# Nanobody mutants against an archaeal Sm domain-containing protein

Target, an Sm domain-containing protein from Archaea: MRPLTLLMKSVGSNVRLKLKDNSIYVGRLIECDEHMNVILQNAQEIIDEEKRIGYGKIFIRGNNILYIIISPGK

Starting nanobody, numbered sequentially along the chain: QVQLVESGGGLVQAGGSLRLSCAASGSTSNIAYMGWYRQAPGKQRDFLAVISKDGLPIYADSVKGRFTISRDNAKNTAYLQMNSLKVEDTAVYYCAAWSEDPDDKSYWGQGTQVTVSS

Predicted structure:
């Protein structure tokens, strides 16, 4: 399965992203493209084990992403 | 055409580490993504990790923190560093590659056996 197809199949599911500045975001993936730009809904930035900052809908540029974690569909 | 050859598999005790390599040869200039899958006996082939030409990895949540994918574009080689191995990681590990053209076929290696003993 192609990597973009893997990411597109994760649309509607929660994903976790670590950015190159070491920030961590979780949220529901609602859009992605072939450059790995993504839009998350109900996004939260994880600051530490007990602190999260909530955002509504956010756009994250693919070139700022260090890695993406998905839960591959069955 | 692209050929993929995996190496680095073998027998390892639980808690141990292995590093898998996947060397691509042939028409490699259009390889946009390289990745790793595995298949345990009686199970479907599972996604583990994939890495883009720009070095962006995507991981399955099941292996996050234990497995790390990397690639060396000059050598057309992808690596999977596997740490803290468990008996449940026993499987045949397959390398895969894709071009940027969505109409091109996927390329797969023949697989390398990883066996984790308790």
């Amino acid at each position: 399965m192609r990597p973009l197809t893997l990411l597109m199949k994760s649309v509607g599911s929660n994903v976790r992203l670590k950015l190159k500045d070491n920030s961590i975001y979780v949220g529901r993936l609602i859009e992605c493209d072939e450059h790995m730009n993504v839009i998350l809904q109900n996004a939260q930035e994880i600051i530490d084990e007990e602190k999260r900052i909530g955002y509504g809908k956010i756009f994250i540029r693919g070139n700022n992403i260090l890695y993406i974690i998905i839960s591959p569909g069955k | 055409q692209v050929q993929l050859v995996e190496s680095g598999g073998g027998l390892v005790q639980a808690g141990g580490s292995l590093r898998l390599s996947c060397a691509a040869s042939g028409s490699t200039s259009n390889i946009a993504y390289m990745g790793w899958y595995r298949q345990a006996p009686g199970k479907q082939r599972d996604f583990l990790a994939v890495i883009s030409k720009d070095g962006l990895p995507i991981y399955a949540d099941s292996v996050k923190g234990r497995f790390t994918i990397s690639r060396d574009n000059a050598k057309n080689t992808a690596y999977l560093q596997m740490n803290s191995l468990k008996v449940e990681d026993t499987a045949v590990y397959y390398c895969a590659a894709w071009s940027e053209d969505p109409d091109d076929k996927s390329y797969w290696g023949q697989g390398t056996q990883v066996t984790v003993s308790s």

All structures and changes in binding described here are computed, not measured.

## Y to V at position 33

What happens when the binder's CDR1 trades an aromatic ring for a small branched side chain?

Result: Predicted affinity decreases sharply, and the starting design remains the incumbent. Y33 packs against the target's P3 and M36, while the mutant cannot be placed reliably. Valine is probably too short to cover this nonpolar patch.

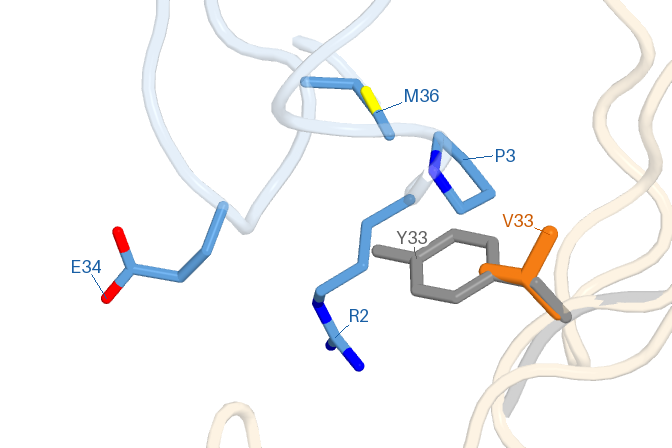
Y to V at position 33, overlaid on the earlier pose near target P3 and M36, with the old side chain gray, the new one orange and target residues blue. Only one of the repeated predictions is pictured each time, with dashes for its possible hydrogen bonds; some don't hold up in repeat predictions, and the text doesn't count them.

## L to M at position 56

How does methionine compare with leucine in CDR2?

Result: The change is predicted to be deleterious and is dropped. The binder's L56 rests against target M36 and I65. Methionine is similarly hydrophobic, though more flexible, but the mutant's position on the target is uncertain, so contacts cannot explain the loss.

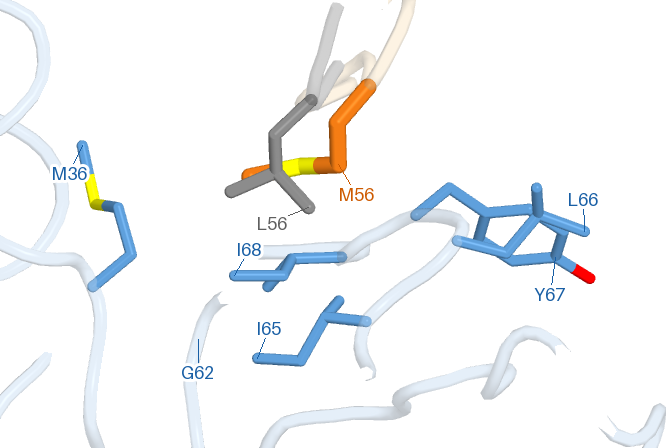
L to M at position 56, near target M36, I65 and I68.

## S to E at position 99

What does an acidic side chain do at this CDR3 position?

Result: By the model, the mutant is much less likely to bind, so the incumbent stays. Binder S99 makes a backbone hydrogen bond to target R2; with E99, no dependable complex emerges. Although glutamate can pair with arginine, the loop may need a small residue here.

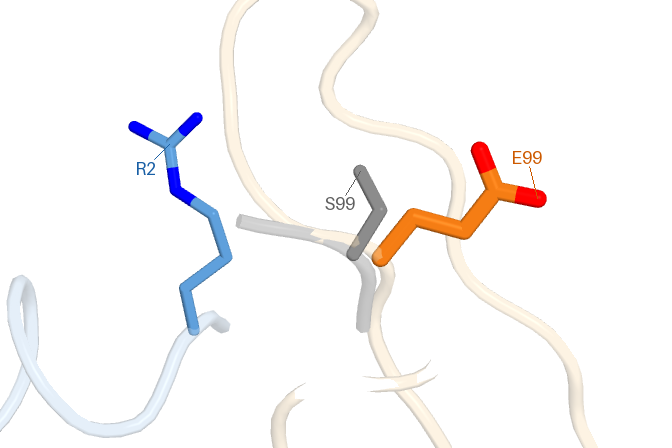
S to E at position 99, beside target R2.

## P to K at position 102

How does the design respond to lysine replacing the CDR3 proline?

Result: Predicted affinity decreases steeply, and the proline is kept. P102 lies against target R2, whereas the mutant has no well-defined docking position. Losing proline's rigidity could loosen the loop, and a positive charge near arginine could add to the cost.

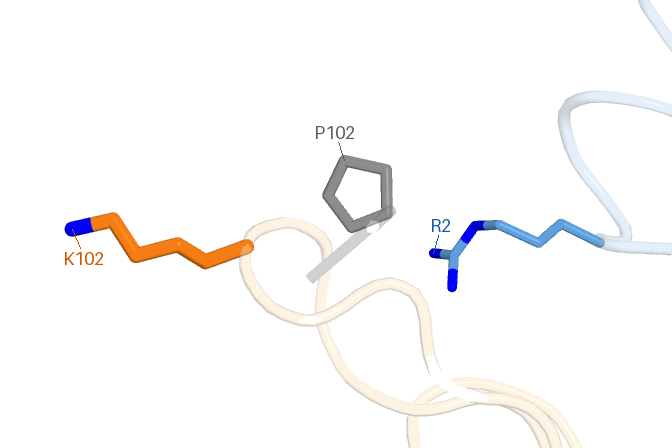
P to K at position 102, overlaid on the earlier pose beside target R2.

## Y to W at position 33

What follows from a larger aromatic ring in CDR1?

Result: The change is predicted to be strongly beneficial, and this mutant becomes the incumbent. W33 meets the same target residues as tyrosine, P3 and M36. Its broader ring probably covers them more fully, a reading that also fits the loss with valine.

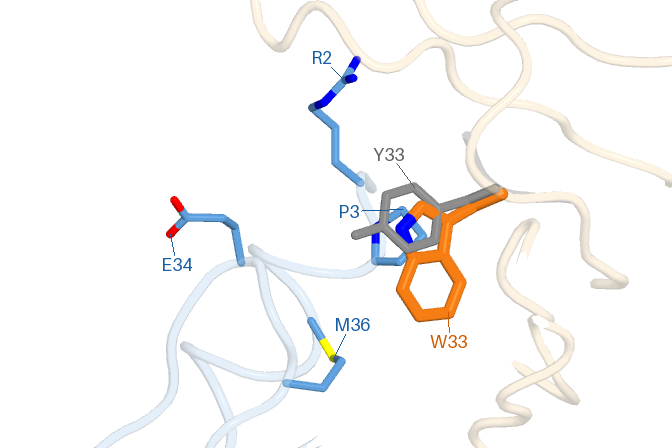
Y to W at position 33, near target P3 and M36.

## L to M at position 56 and S to L at position 99

With W33 in place, how do these CDR2 and CDR3 changes fare together?

Result: Predicted affinity decreases greatly, and neither is carried forward. Binder M56 retains target M36 and I65 and adds I68. However, L99 lacks serine's backbone hydrogen bond to target R2, and binder Y59 stops packing on target Y67. A bulkier residue at 99 may again disturb CDR3, though the pair does not isolate that effect.

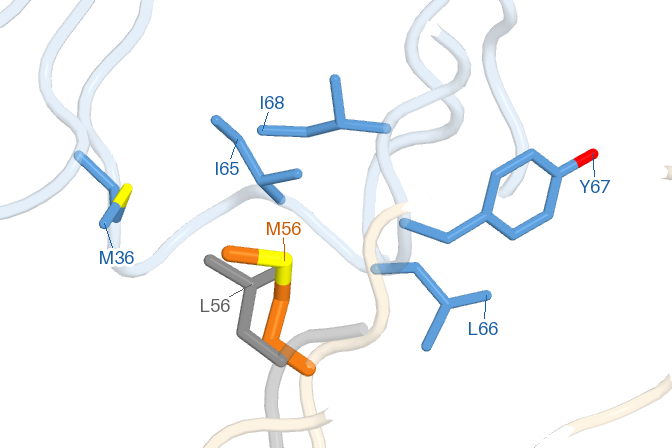
L to M at position 56, near target M36, I65 and I68.

## L to M at position 56 and P to M at position 57

What is the effect of adjacent methionines in CDR2?

Result: The model makes this mutant much more likely to bind, and it takes over as the incumbent. Binder M56 adds target I68 to its contacts with M36 and I65, while binder I58 loses I68. M57 preserves proline's packing on target Y67 and backbone bond with I68, and now also packs against L66 and bonds to its backbone.

Unlike proline, methionine has a backbone NH to donate, which plausibly extends the pairing with the target's strand. The credit belongs to the pair, since M57 is never tested alone and M56 alone is unfavorable in the starting design.

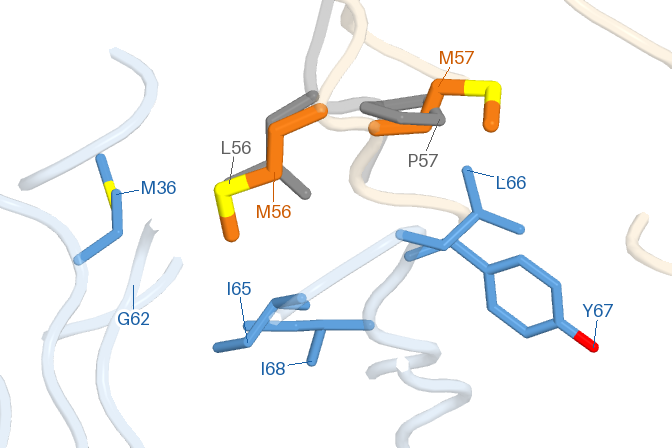
L to M at position 56 and P to M at position 57, along target I65 to I68 and near M36.

## V to I at position 50 and I to M at position 58

What comes of lengthening these hydrophobic CDR2 side chains?

Result: The pair is predicted to be deleterious, leaving the incumbent in place. Binder I50 touches target P3 just as valine does. M58 keeps isoleucine's contact with target I70 and reaches L7 and I68 as well. The contacts offer no clear cause for the decline.

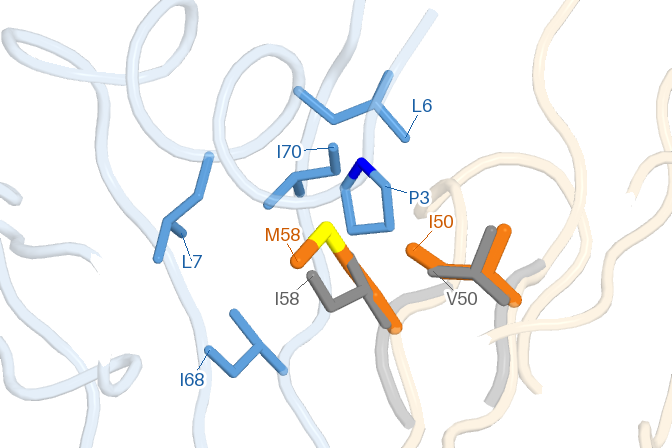
V to I at position 50 and I to M at position 58, near target P3, L7, I68 and I70.

## I to F at position 58

How does an aromatic ring fare at this CDR2 position?

Result: Predicted affinity decreases, so isoleucine stays. Where I58 touches target I70, F58 also reaches P3, L7, M36 and I68. Meanwhile, the binder's framework residues A60 and D61 lose their packing on target P72 and I70, respectively. The ring may gain its contacts by nudging the neighboring segment out of place.

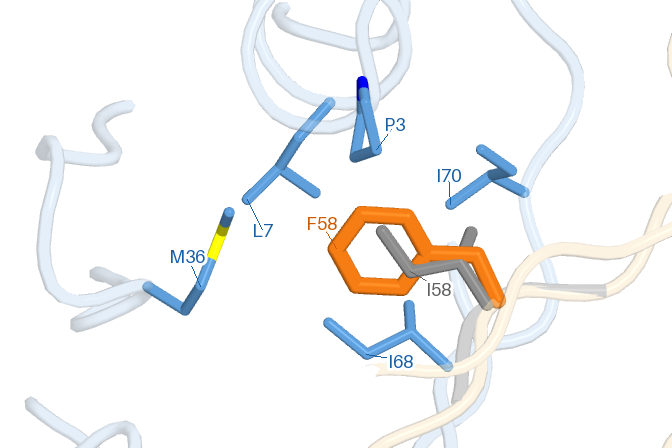
I to F at position 58, among target P3, L7, M36, I68 and I70.

## I to Q at position 58 and P to F at position 102

What if CDR2 gains a polar side chain and CDR3 an aromatic one?

Result: The combination is predicted to be highly deleterious and is discarded. In the incumbent, I58 packs on target I70 and P102 only grazes R2; the mutant yields no trustworthy arrangement. Glutamine may suit the nonpolar surface poorly, and removing proline may relax CDR3, but the effects cannot be separated.

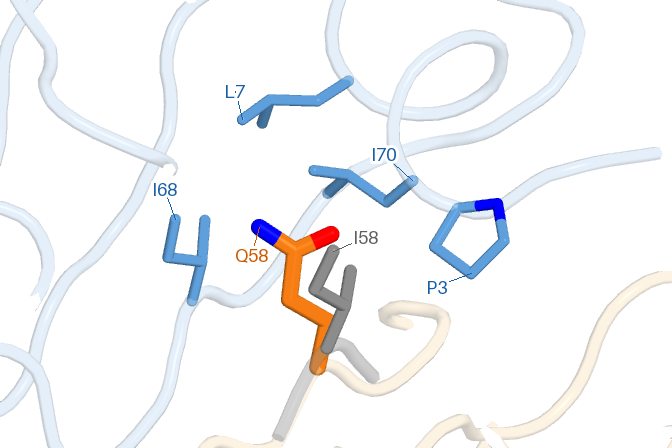
I to Q at position 58, overlaid on the earlier pose near target I68 and I70.

## V to R at position 50 and I to L at position 58

How does CDR2 respond to an arginine alongside a leucine?

Result: This mutant is far less likely to bind, by the model, and the incumbent holds. Binder V50 and I58 sit against target P3 and I70, respectively, but the mutant's placement is unresolved. A long, charged side chain in this hydrophobic area is a plausible cause, although leucine's different branching could also matter.

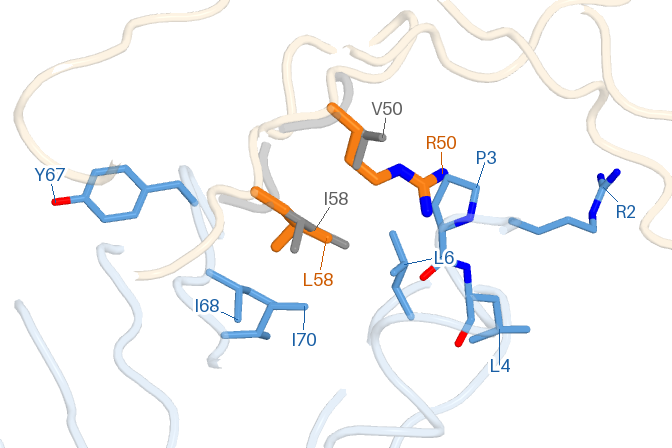
V to R at position 50 and I to L at position 58, overlaid on the earlier pose near target P3, L6 and I70.

## Y to I at position 59

What happens when this CDR2 tyrosine gives up its ring?

Result: The change is predicted to be neutral and is not adopted. Like tyrosine, I59 packs on target Y67 and makes backbone hydrogen bonds with I68 and I70. Binder I58 also picks up target P3. Backbone pairing seems to matter more here than an aromatic ring.

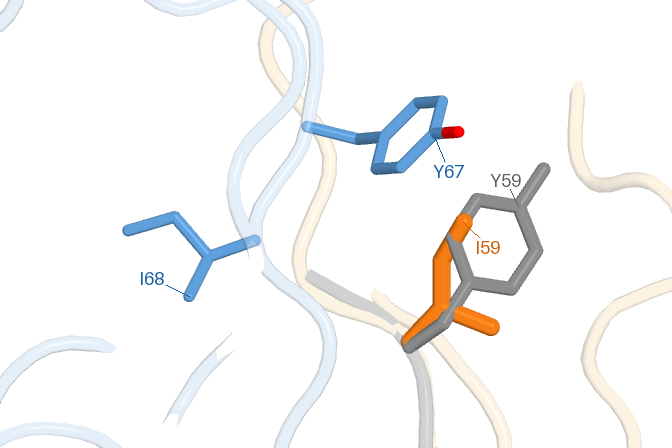
Y to I at position 59, beside target Y67 and I68.

## W to Y at position 98 and D to E at position 101

What do these conservative CDR3 changes do together?

Result: Predicted affinity is essentially unchanged, and the incumbent remains. Binder Y98 covers target M1, R2 and P3 as tryptophan does, adding a hydrogen bond to M1's backbone. E101 loses aspartate's backbone bond to R2, while binder D104 exchanges its own backbone bond to R2 for a salt bridge. Gains and losses may cancel.

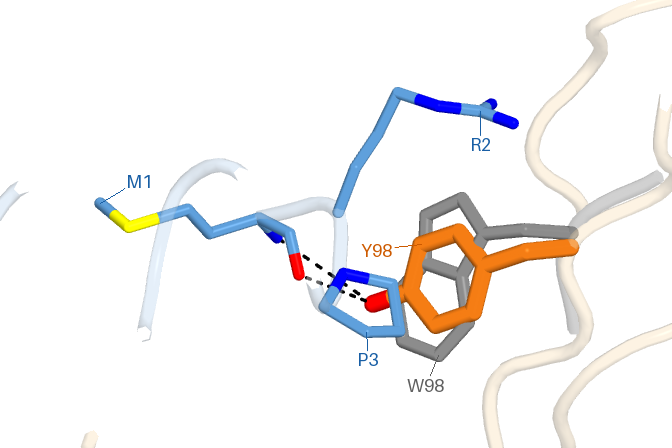
W to Y at position 98, beside target M1, R2 and P3.

## D to S at position 101

What is the effect of removing this CDR3 charge?

Result: By the model, the mutant is about as likely to bind as the incumbent, which is retained. D101's backbone hydrogen bond to target R2 disappears, and S101 makes no lasting contact. That bond appears dispensable, perhaps because other CDR3 residues still hold R2.

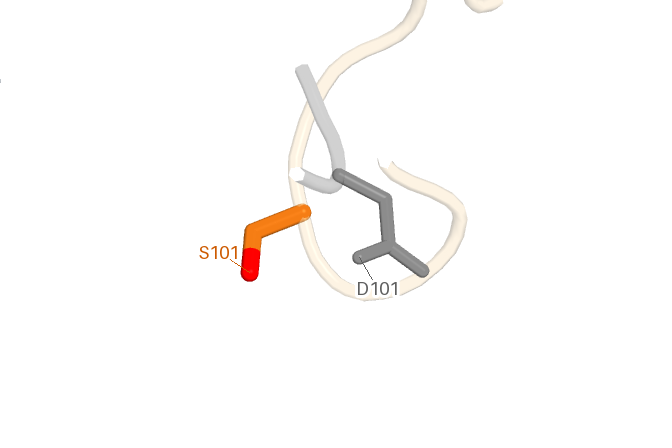
D to S at position 101, with no target residue near enough to be drawn.

## I to F at position 58 and Y to F at position 59

How do neighboring phenylalanines fare in CDR2?

Result: Predicted affinity decreases, and both are set aside. Binder F59 preserves tyrosine's contacts, and F58 again spreads beyond target I70 to P3, L7, M36 and I68. Binder A60 loses target P72; binder D61 gains I69 but loses its I70 packing and S71 hydrogen bond. The resemblance to F58 alone suggests the same crowding.

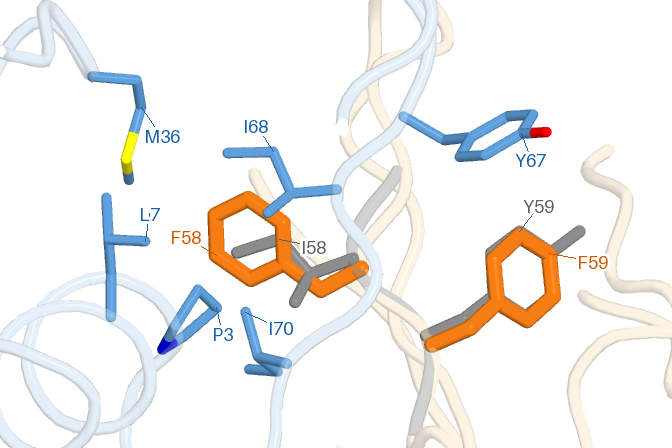
I to F at position 58 and Y to F at position 59, near target P3, M36, Y67 and I70.

## Y to R at position 59 and P to A at position 102

What follows from arginine in CDR2 with alanine in CDR3?

Result: The pair is predicted to be deleterious, so the incumbent stands. Binder R59 keeps tyrosine's contacts with target Y67, I68 and I70, while A102 loses proline's faint touch on R2. Binder S99 and D101 lose their backbone bonds to R2, and binder K64 leaves target I69. New contacts, including binder D104's salt bridge to R2 and I58's packing on P3, apparently do not compensate. CDR3 may shift without proline, but neither change is isolated.

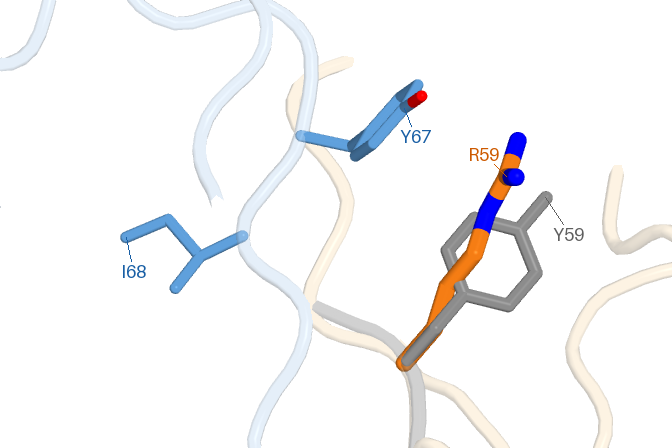
Y to R at position 59, beside target Y67 and I68.

## The final design and what the target wants

The best design carries Y to W at position 33, L to M at position 56 and P to M at position 57. Its predicted affinity is far higher than the starting design's, and its interface is modelled with confidence.

Final sequence: QVQLVESGGGLVQAGGSLRLSCAASGSTSNIAWMGWYRQAPGKQRDFLAVISKDGMMIYADSVKGRFTISRDNAKNTAYLQMNSLKVEDTAVYYCAAWSEDPDDKSYWGQGTQVTVSS

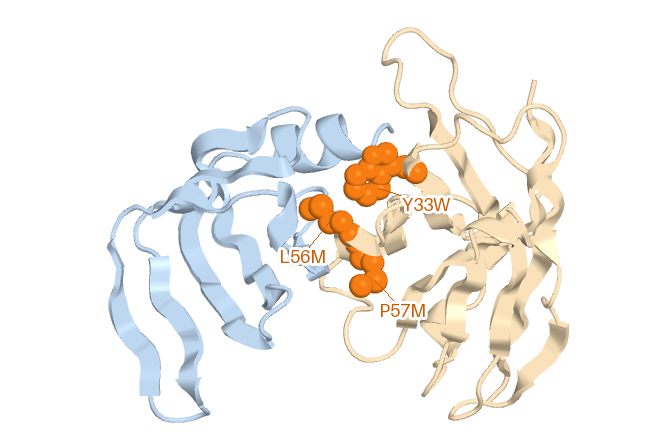
The whole final complex, with the target pale blue, the binder pale orange and side chains that differ from the start as orange spheres.

The predictions favor a broad aromatic at binder position 33, over target P3 and M36, and backbone pairing of binder 57, 59 and 61 with the target strand from L66 to I70. Methionines at 56 and 57 suit this edge together, while 59 accepts tyrosine or isoleucine. Binder framework residues Y37 and F47, never varied, meet target M1 and the L6, I70 and P72 surface, respectively.

Compact hydrophobic V50 and I58 are preferred to every alternative tried. Around target R2, the predictions favor an aromatic at binder 98, serine at 99 and proline at 102, with latitude at 101. They argue against shrinking 33, enlarging 99 or replacing P102, and against bulk or polarity at 50 and 58, where reaching more of the target does not improve predicted binding.